Side-chain edits in a nanobody designed against an archaeal RelE/ParE toxin

The target is an archaeal type II toxin-antitoxin system toxin of the RelE/ParE family.

Target sequence: MIDKENYVVFVSRELEINFENLKENHDLYKNILKAIETLKKDPTSGIKISKKLWPKEYIKKYKITNLWKYNLFNGWRLVYTIKSDQIKIISIIIEWFNHKSYEKRFKY

Starting nanobody, numbered sequentially along the chain: EVQLVESGGGLVQAGGSLRLSCVASGIDISASYMAWYRQPPGNERDWVATISSFGTEYADSVKGRFTVSRDNAKNTLYLQMNSLEPEDTATYYCWDALFEIWGQGTLVTVSS

A model of the two together, with the target as the first chain:
Amino acid sequence: MIDKENYVVFVSRELEINFENLKENHDLYKNILKAIETLKKDPTSGIKISKKLWPKEYIKKYKITNLWKYNLFNGWRLVYTIKSDQIKIISIIIEWFNHKSYEKRFKY
Amino acid sequence: EVQLVESGGGLVQAGGSLRLSCVASGIDISASYMAWYRQPPGNERDWVATISSFGTEYADSVKGRFTVSRDNAKNTLYLQMNSLEPEDTATYYCWDALFEIWGQGTLVTVSS
Repeated sequence: MIDKENYVVFVSRELEINFENLKENHDLYKNILKAIETLKKDPTSGIKISKKLWPKEYIKKYKITNLWKYNLFNGWRLVYTIKSDQIKIISIIIEWFNHKSYEKRFKY
Repeated sequence: EVQLVESGGGLVQAGGSLRLSCVASGIDISASYMAWYRQPPGNERDWVATISSFGTEYADSVKGRFTVSRDNAKNTLYLQMNSLEPEDTATYYCWDALFEIWGQGTLVTVSS
């Protein structure tokens, strides 16, 4: 019997480098790391974003079929999409934003 | 257009080695979540190995014998298979999570 595993990855190498560079911003780095651990346990821990709000860039560039947000501290948000096959679920982190940048991206 | 094409399969004796290649086009594999799966004759497709920005992971049955790697300059994913056993006989597929695409597969047959 194989345990079902939930994976969490970054959408690009550039985003991965940006995450590693956050080590000097201790609080945000640790909060994203905690979010990753939570998503490894339950990919649906975030809030699903309505399709009418999806940035066109995400649809075109990443072929998303769902989009989720995970609330971080201090109004920061992490956005991700879920992909799967029969036995694996992969949460793909696309971006994270402070409150103001999130409103700009999603036009609130 | 995104495509994955596997190659390098064939007939090999038990204890032997083989390197599989998966050439990608239309996608930059340098930080992609990609995996090798295999489908033994008459069985379901099984996960073999994963490479991502967090490193590599292996199924217990291949750990220590198989190594996944990538060559970003050639946009190619590799699976180095050592100490092959008859149980490794399968069609091997590469897979990309972001686009959810599979290659066409390459057959590996391990004889005793």

Every structure and binding outcome here comes from computation, and none has been measured.

Trial 1. The starting nanobody is the initial template. Glu100Pro replaces a CDR3 glutamate that lies against target Lys83. The binder bearing this edit is predicted to stick to the target far worse than the template, and no reliable pose emerges. Proline removes a negative charge beside the lysine and constrains the backbone, either of which could unsettle the loop.

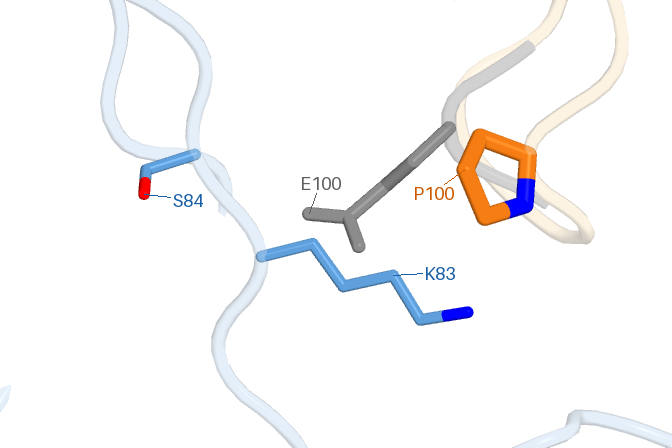
Glu100Pro near target Lys83 and Ser84, with the old side chain in gray, the new one in orange and target residues in blue. Each close-up shows one of several predicted models, with close polar atoms joined by dashes; only those that persist from model to model count as bonds in the text.

Trial 2. Tyr33Ile/Leu98Gln changes a CDR1 tyrosine resting on target Tyr7, Val9 and Ile90, and a CDR3 leucine touching target Val11, Tyr62 and Ile92. Under these edits, predicted affinity falls steeply and the binder's placement becomes uncertain. Losing an aromatic ring and putting an amide in a hydrophobic patch are both plausible costs.

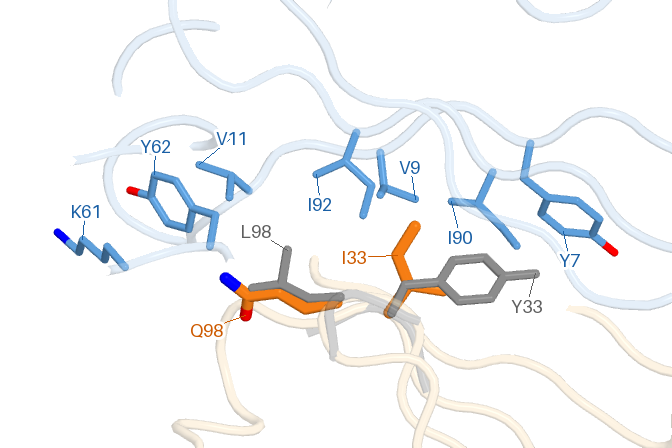
Tyr33Ile/Leu98Gln overlaid on the template's pose, with target Tyr7, Val9, Val11, Tyr62, Ile90 and Ile92.

Trial 3. Leu98Trp/Glu100Asn alters the same leucine, whose backbone also hydrogen-bonds to target Lys83, and the glutamate beside that lysine. The pair is a large predicted loss for binding, with no dependable pose. Tryptophan may be too bulky for the leucine's site, and asparagine lacks the charge, but their effects cannot be separated.

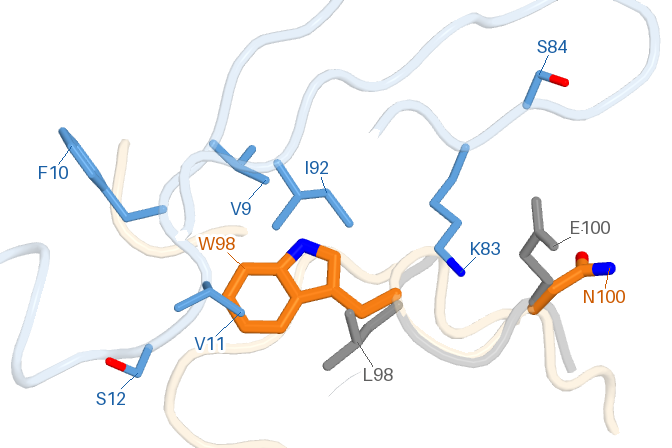
Leu98Trp/Glu100Asn superimposed on the template's pose, near target Val11, Lys83 and Ile92.

Trial 4. Tyr33Met/Ala97Phe replaces the CDR1 tyrosine and a CDR3 alanine, both of which touch target Ile90. The prediction is a worse binder, whose position is unresolved. The edits remove a ring at one site and add one at another, and the new ring apparently cannot stand in for the old.

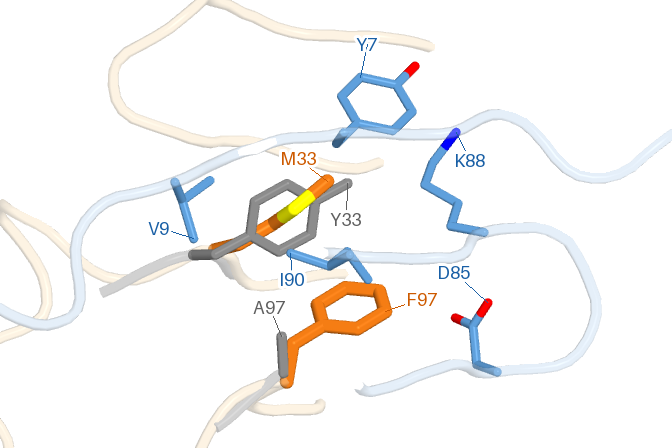
Tyr33Met/Ala97Phe with target Tyr7, Val9, Asp85, Lys88 and Ile90.

Trial 5. Tyr33Met alone isolates the change at the ring lying on target Tyr7, Val9 and Ile90. Bearing this substitution, the binder is expected to bind much less strongly, again without a settled pose. A flexible chain probably cannot reproduce tyrosine's broad, flat surface. Ala97Phe may have softened the loss in trial 4, although neither pose is secure enough to show how.

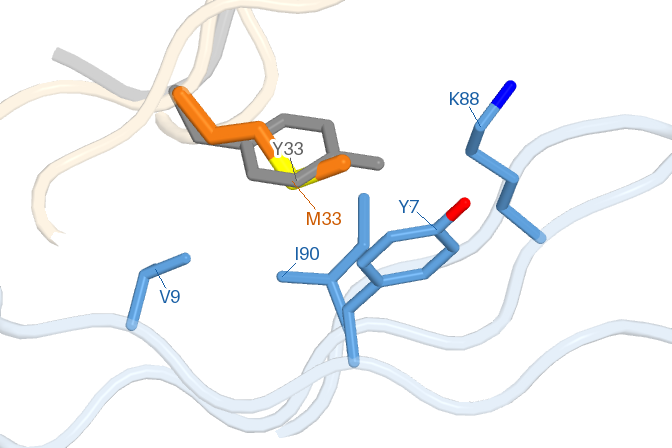
Tyr33Met beside target Tyr7, Val9, Lys88 and Ile90.

Trial 6. Trp95Asn exchanges a CDR3 tryptophan in contact with target Ile90 for a small amide. The resulting binder is predicted to hold the target far more weakly than the template, and it cannot be placed reliably. The indole may supply hydrophobic cover, support the binder's own loop, or both.

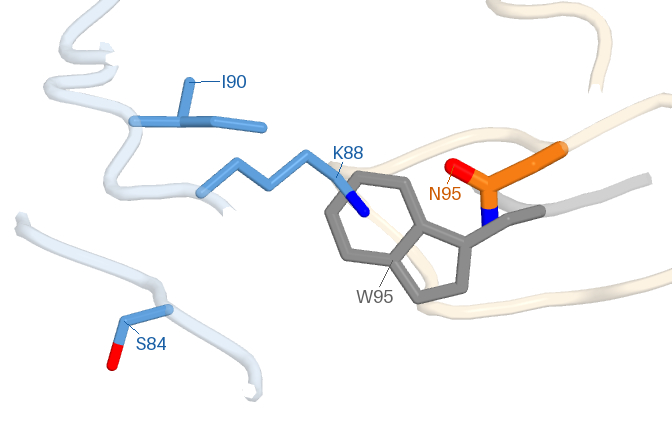
Trp95Asn near target Ser84, Lys88 and Ile90.

Trial 7. Ser53Pro/Phe54Tyr changes a CDR2 serine that grazes target Glu16 and a phenylalanine lying along target Val8 and Val9. Under these edits, predicted affinity goes up, and the variant becomes the template. Pro53 meets target Val9, while Tyr54 contacts target Tyr7, Val8 and Lys40 and hydrogen-bonds to the Val8 backbone. Elsewhere, binder Tyr33 trades target Val9 for Asp85, Trp47 bonds through its backbone to target Gln86, and Trp95 and Phe99 leave target Ile90 and Lys63, respectively. A stiffer loop and a new hydrogen bond could both help, so neither edit takes sole credit.

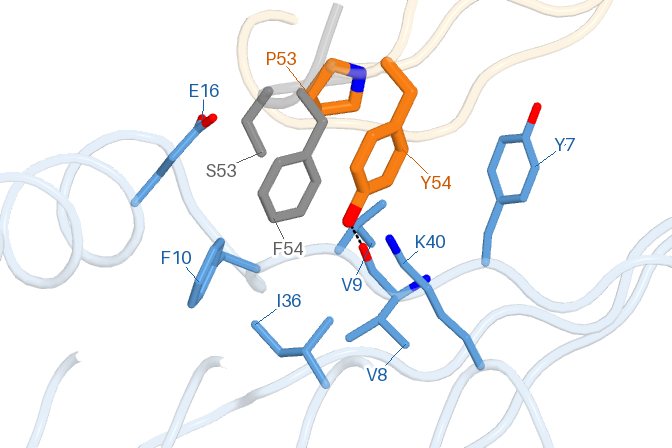
Ser53Pro/Phe54Tyr with target Tyr7, Val8, Val9, Glu16 and Lys40.

Trial 8. Ala31Trp enlarges a CDR1 residue that touches target Ser12 and Arg13. The edit is a predicted loss for binding. Trp31 keeps contact with Arg13 and reaches target Glu16 but leaves Ser12. This charged stretch of helix probably offers little reward for a large hydrophobic ring.

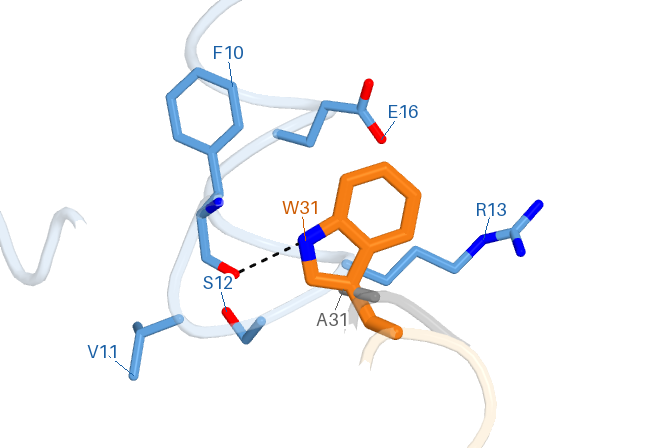
Ala31Trp beside target Ser12, Arg13 and Glu16.

Trial 9. Leu98Tyr/Glu100Pro replaces the leucine against target Val11, Tyr62 and Ile92, and the glutamate that now forms a salt bridge with target Lys83. The computed result is a far worse binder with no credible pose. Glu100Pro was damaging alone on the earlier template and could account for this, so little is learned about tyrosine at position 98.

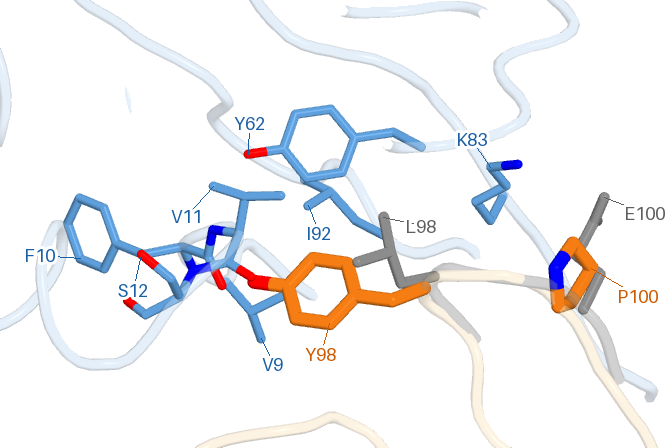
Leu98Tyr/Glu100Pro overlaid on the template's pose, near target Val11, Tyr62, Lys83 and Ile92.

Trial 10. Pro53Ser/Glu57Arg reverts the proline touching target Val9 and reverses the charge of another CDR2 residue. Binder Glu57 sits near the like-charged target Glu5, but it also hydrogen-bonds to target Tyr7 and forms a salt bridge with target Lys88. With these substitutions, the binder is predicted to bind much less strongly, and its pose is indeterminate. Arginine might relieve repulsion from Glu5 only to create it with Lys88, though the loss of proline may also contribute.

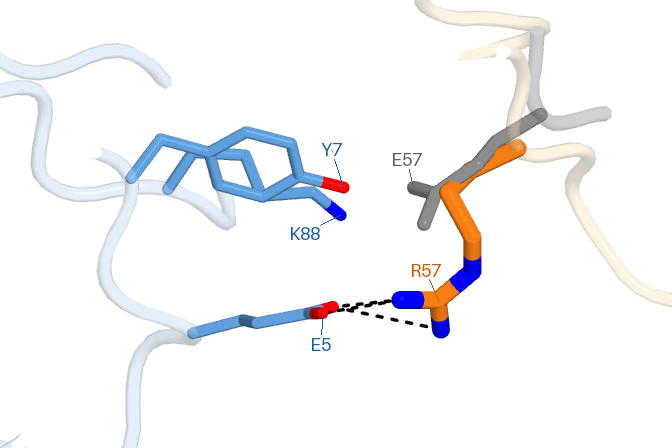
Glu57Arg among target Glu5, Tyr7 and Lys88.

Trial 11. Asp28Met replaces a CDR1 aspartate that only brushes target Arg13. The binder bearing it is expected to stick less well than the template. Met28 makes no consistent contact with the target. Such marginal contacts explain little, although a lost attraction to the arginine is possible.

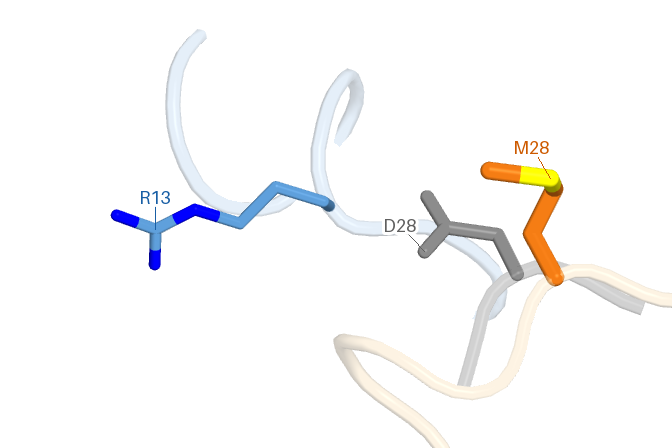
Asp28Met near target Arg13.

Trial 12. Tyr54Trp/Ala97Asp changes the tyrosine bonded to the backbone of target Val8, and an alanine lightly touching target Lys83, Ile90 and Ile92. Under this pair, modelled affinity drops sharply and no trustworthy pose remains. Tryptophan lacks the hydroxyl, while aspartate brings a charge close to hydrophobic side chains, and either could be responsible.

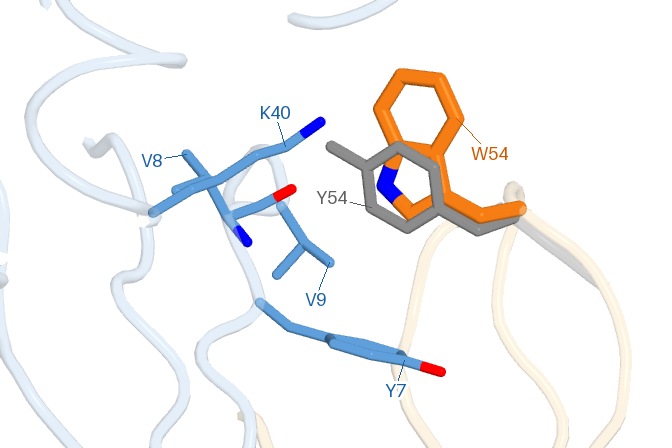
Tyr54Trp superimposed on the template's pose, with target Tyr7, Val8, Val9 and Lys40.

Trial 13. Leu98Ile shifts the branch point of the side chain lying against target Val11, Tyr62 and Ile92. It is a large predicted gain for binding, and the variant becomes the template. Ile98 keeps those partners and the backbone hydrogen bond to target Lys83. Binder Ala97 now also bonds through its backbone to Lys83, Phe99 reaches target Lys61, and Trp47 rests against target Gln86. Binder Tyr37 loses its bond to target Asp85, while Ser52 and Trp95 draw away from target Tyr7 and Ser84, respectively. Isoleucine's β-branch favors an extended backbone, which may align CDR3 with the target strand, but the residue's own unchanged contacts do not explain so large a gain.

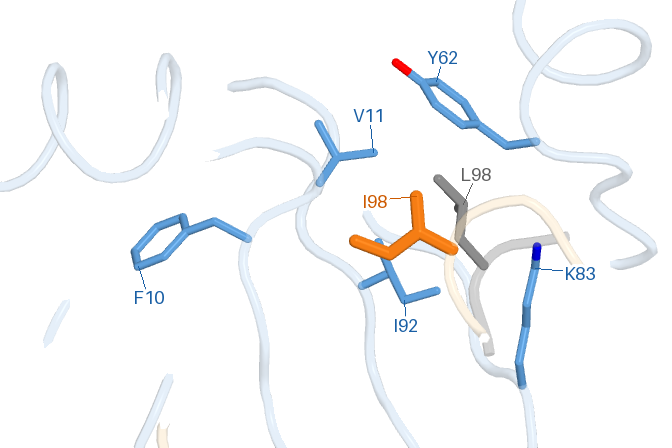
Leu98Ile with target Phe10, Val11, Tyr62, Lys83 and Ile92.

Trial 14. Phe99Asn replaces the CDR3 ring resting on target Lys61 and Tyr62. The prediction is a much worse binder. Asn99 only skims target Lys61, Lys63 and Lys83, and binder Glu100 loses its backbone hydrogen bond to Lys63. The ring probably steadies the loop by covering the tyrosine and the aliphatic part of Lys61.

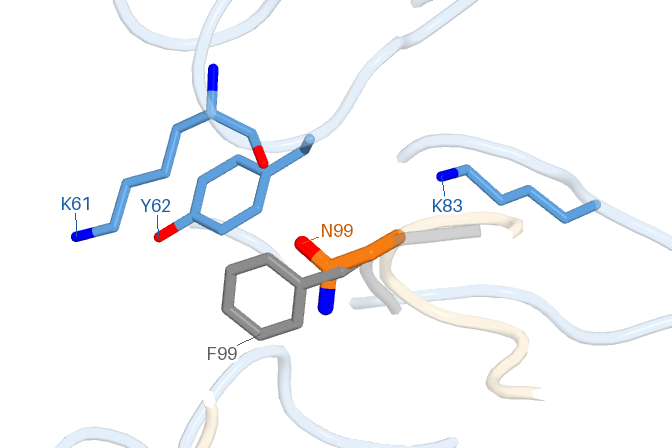
Phe99Asn near target Lys61, Tyr62 and Lys83.

Trial 15. Ile98Glu introduces a charge at the position facing target Val11, Tyr62 and Ile92. Bearing this substitution, the binder is predicted to bind far less strongly and has no well-defined pose. Burying a carboxylate in this hydrophobic patch is probably too costly, even with target Lys83 nearby.

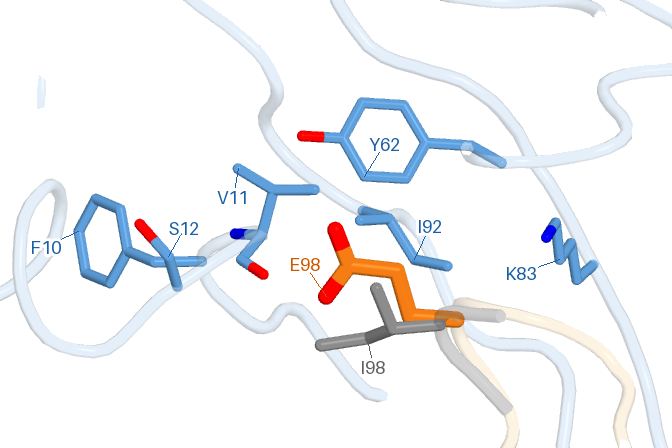
Ile98Glu overlaid on the template's pose, with target Val11, Tyr62, Lys83 and Ile92.

Trial 16. Tyr33Leu replaces a tyrosine that now contacts target Tyr7, Asp85, Lys88 and Ile90 and hydrogen-bonds to Asp85. This binder is expected to stick far worse than the template. Leu33 retains only Tyr7 and Lys88. Binder Tyr37 regains its bond to target Asp85 and Trp95 returns to target Ile90, but Pro53 leaves target Val9, and the backbone bonds of Ala97 and Glu100 disappear. As with methionine, hydrophobicity without the ring and hydroxyl seems insufficient.

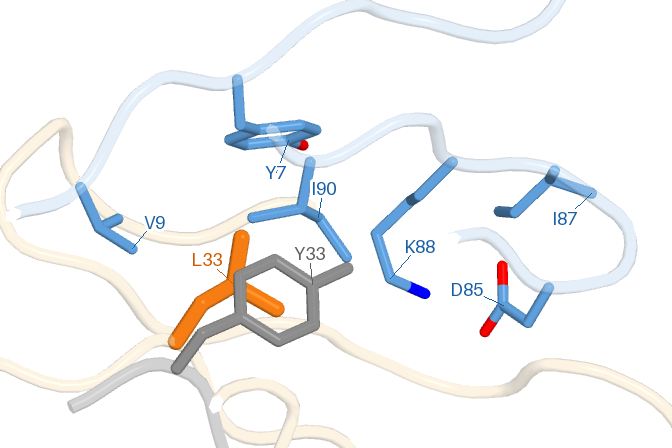
Tyr33Leu among target Tyr7, Asp85, Lys88 and Ile90.

Trial 17. Tyr33Asp puts a short acid in place of the same ring between target Tyr7, Asp85, Lys88 and Ile90. Under this edit, predicted affinity falls steeply, and the binder's location is uncertain. Aspartate could attract Lys88, but it forfeits the aromatic surface and may repel Asp85.

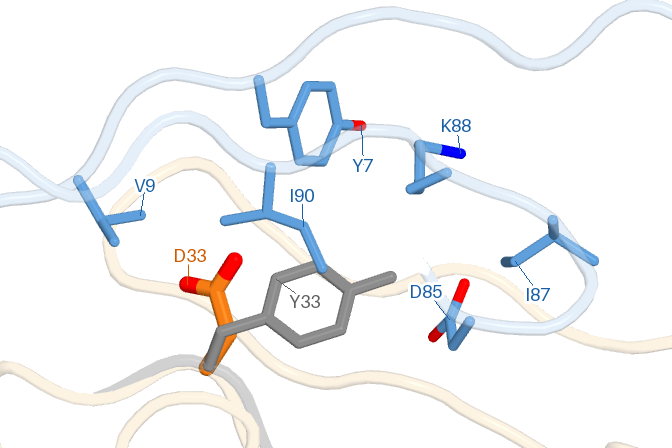
Tyr33Asp superimposed on the template's pose, near target Tyr7, Asp85, Lys88 and Ile90.

Trial 18. Ser52Trp/Tyr54Phe enlarges a CDR2 serine that grazes target Tyr7 and removes the hydroxyl from the tyrosine contacting target Tyr7, Val8 and Lys40. The pair is a large predicted loss for binding. Trp52 lies against Tyr7, but Phe54 gives up the tyrosine's contacts and merely brushes target Glu16. Binder Tyr33 and Trp47 lose target Asp85 and Gln86, respectively, despite new interactions of Ala31 with target Ser12 and Glu100 with target Lys83. Crowding by tryptophan or loss of the hydrogen bond to Val8 could each displace the loop.

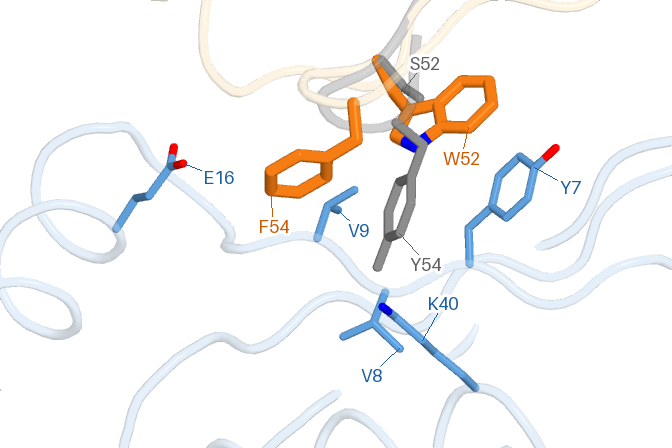
Ser52Trp/Tyr54Phe with target Tyr7, Val8, Val9, Glu16 and Lys40.

The best design overall is the template from trial 13, which carries Ser53Pro/Phe54Tyr/Leu98Ile. It is predicted to bind far better than the starting nanobody, and its interface is modelled with confidence.

Final sequence: EVQLVESGGGLVQAGGSLRLSCVASGIDISASYMAWYRQPPGNERDWVATISPYGTEYADSVKGRFTVSRDNAKNTLYLQMNSLEPEDTATYYCWDAIFEIWGQGTLVTVSS

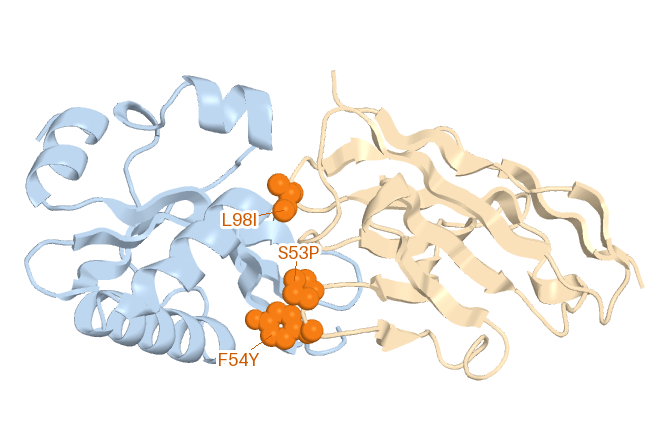
The final complex, with the target in pale blue, the binder in pale orange and side chains that differ from the start as orange spheres.

The predictions favor a binder that covers the target's hydrophobic strand residues while hydrogen-bonding to neighboring backbone and charged groups. In CDR3, position 98 calls for a medium-sized aliphatic side chain against target Val11, Tyr62 and Ile92, with isoleucine clearly ahead of leucine. The backbone at 97 and 98 bonds to target Lys83, with Glu100 alongside. Aromatic bulk is preferred to a small amide at 95, by target Asp85, and at 99, over target Lys61 and Tyr62.

In CDR1, tyrosine is favored at 33, where it spans target Tyr7 and Ile90 and bonds to Asp85. In CDR2, Pro53 and Tyr54 are favored as a pair along target Tyr7 to Val9, and Glu57 complements target Lys88. Framework residues Tyr37, Arg45 and Trp47 hydrogen-bond to target Gln86 in the final model, although they remain untested.

The predictions argue against removing the ring at 33, 95 or 99, placing an acid at 98 or proline at 100, and introducing large hydrophobic residues at 28 or 31 near target Arg13. Tryptophan at 52, 54 or 98, aspartate at 97 and arginine at 57 also appear unfavorable, but less certainly, because each occurs only alongside another edit.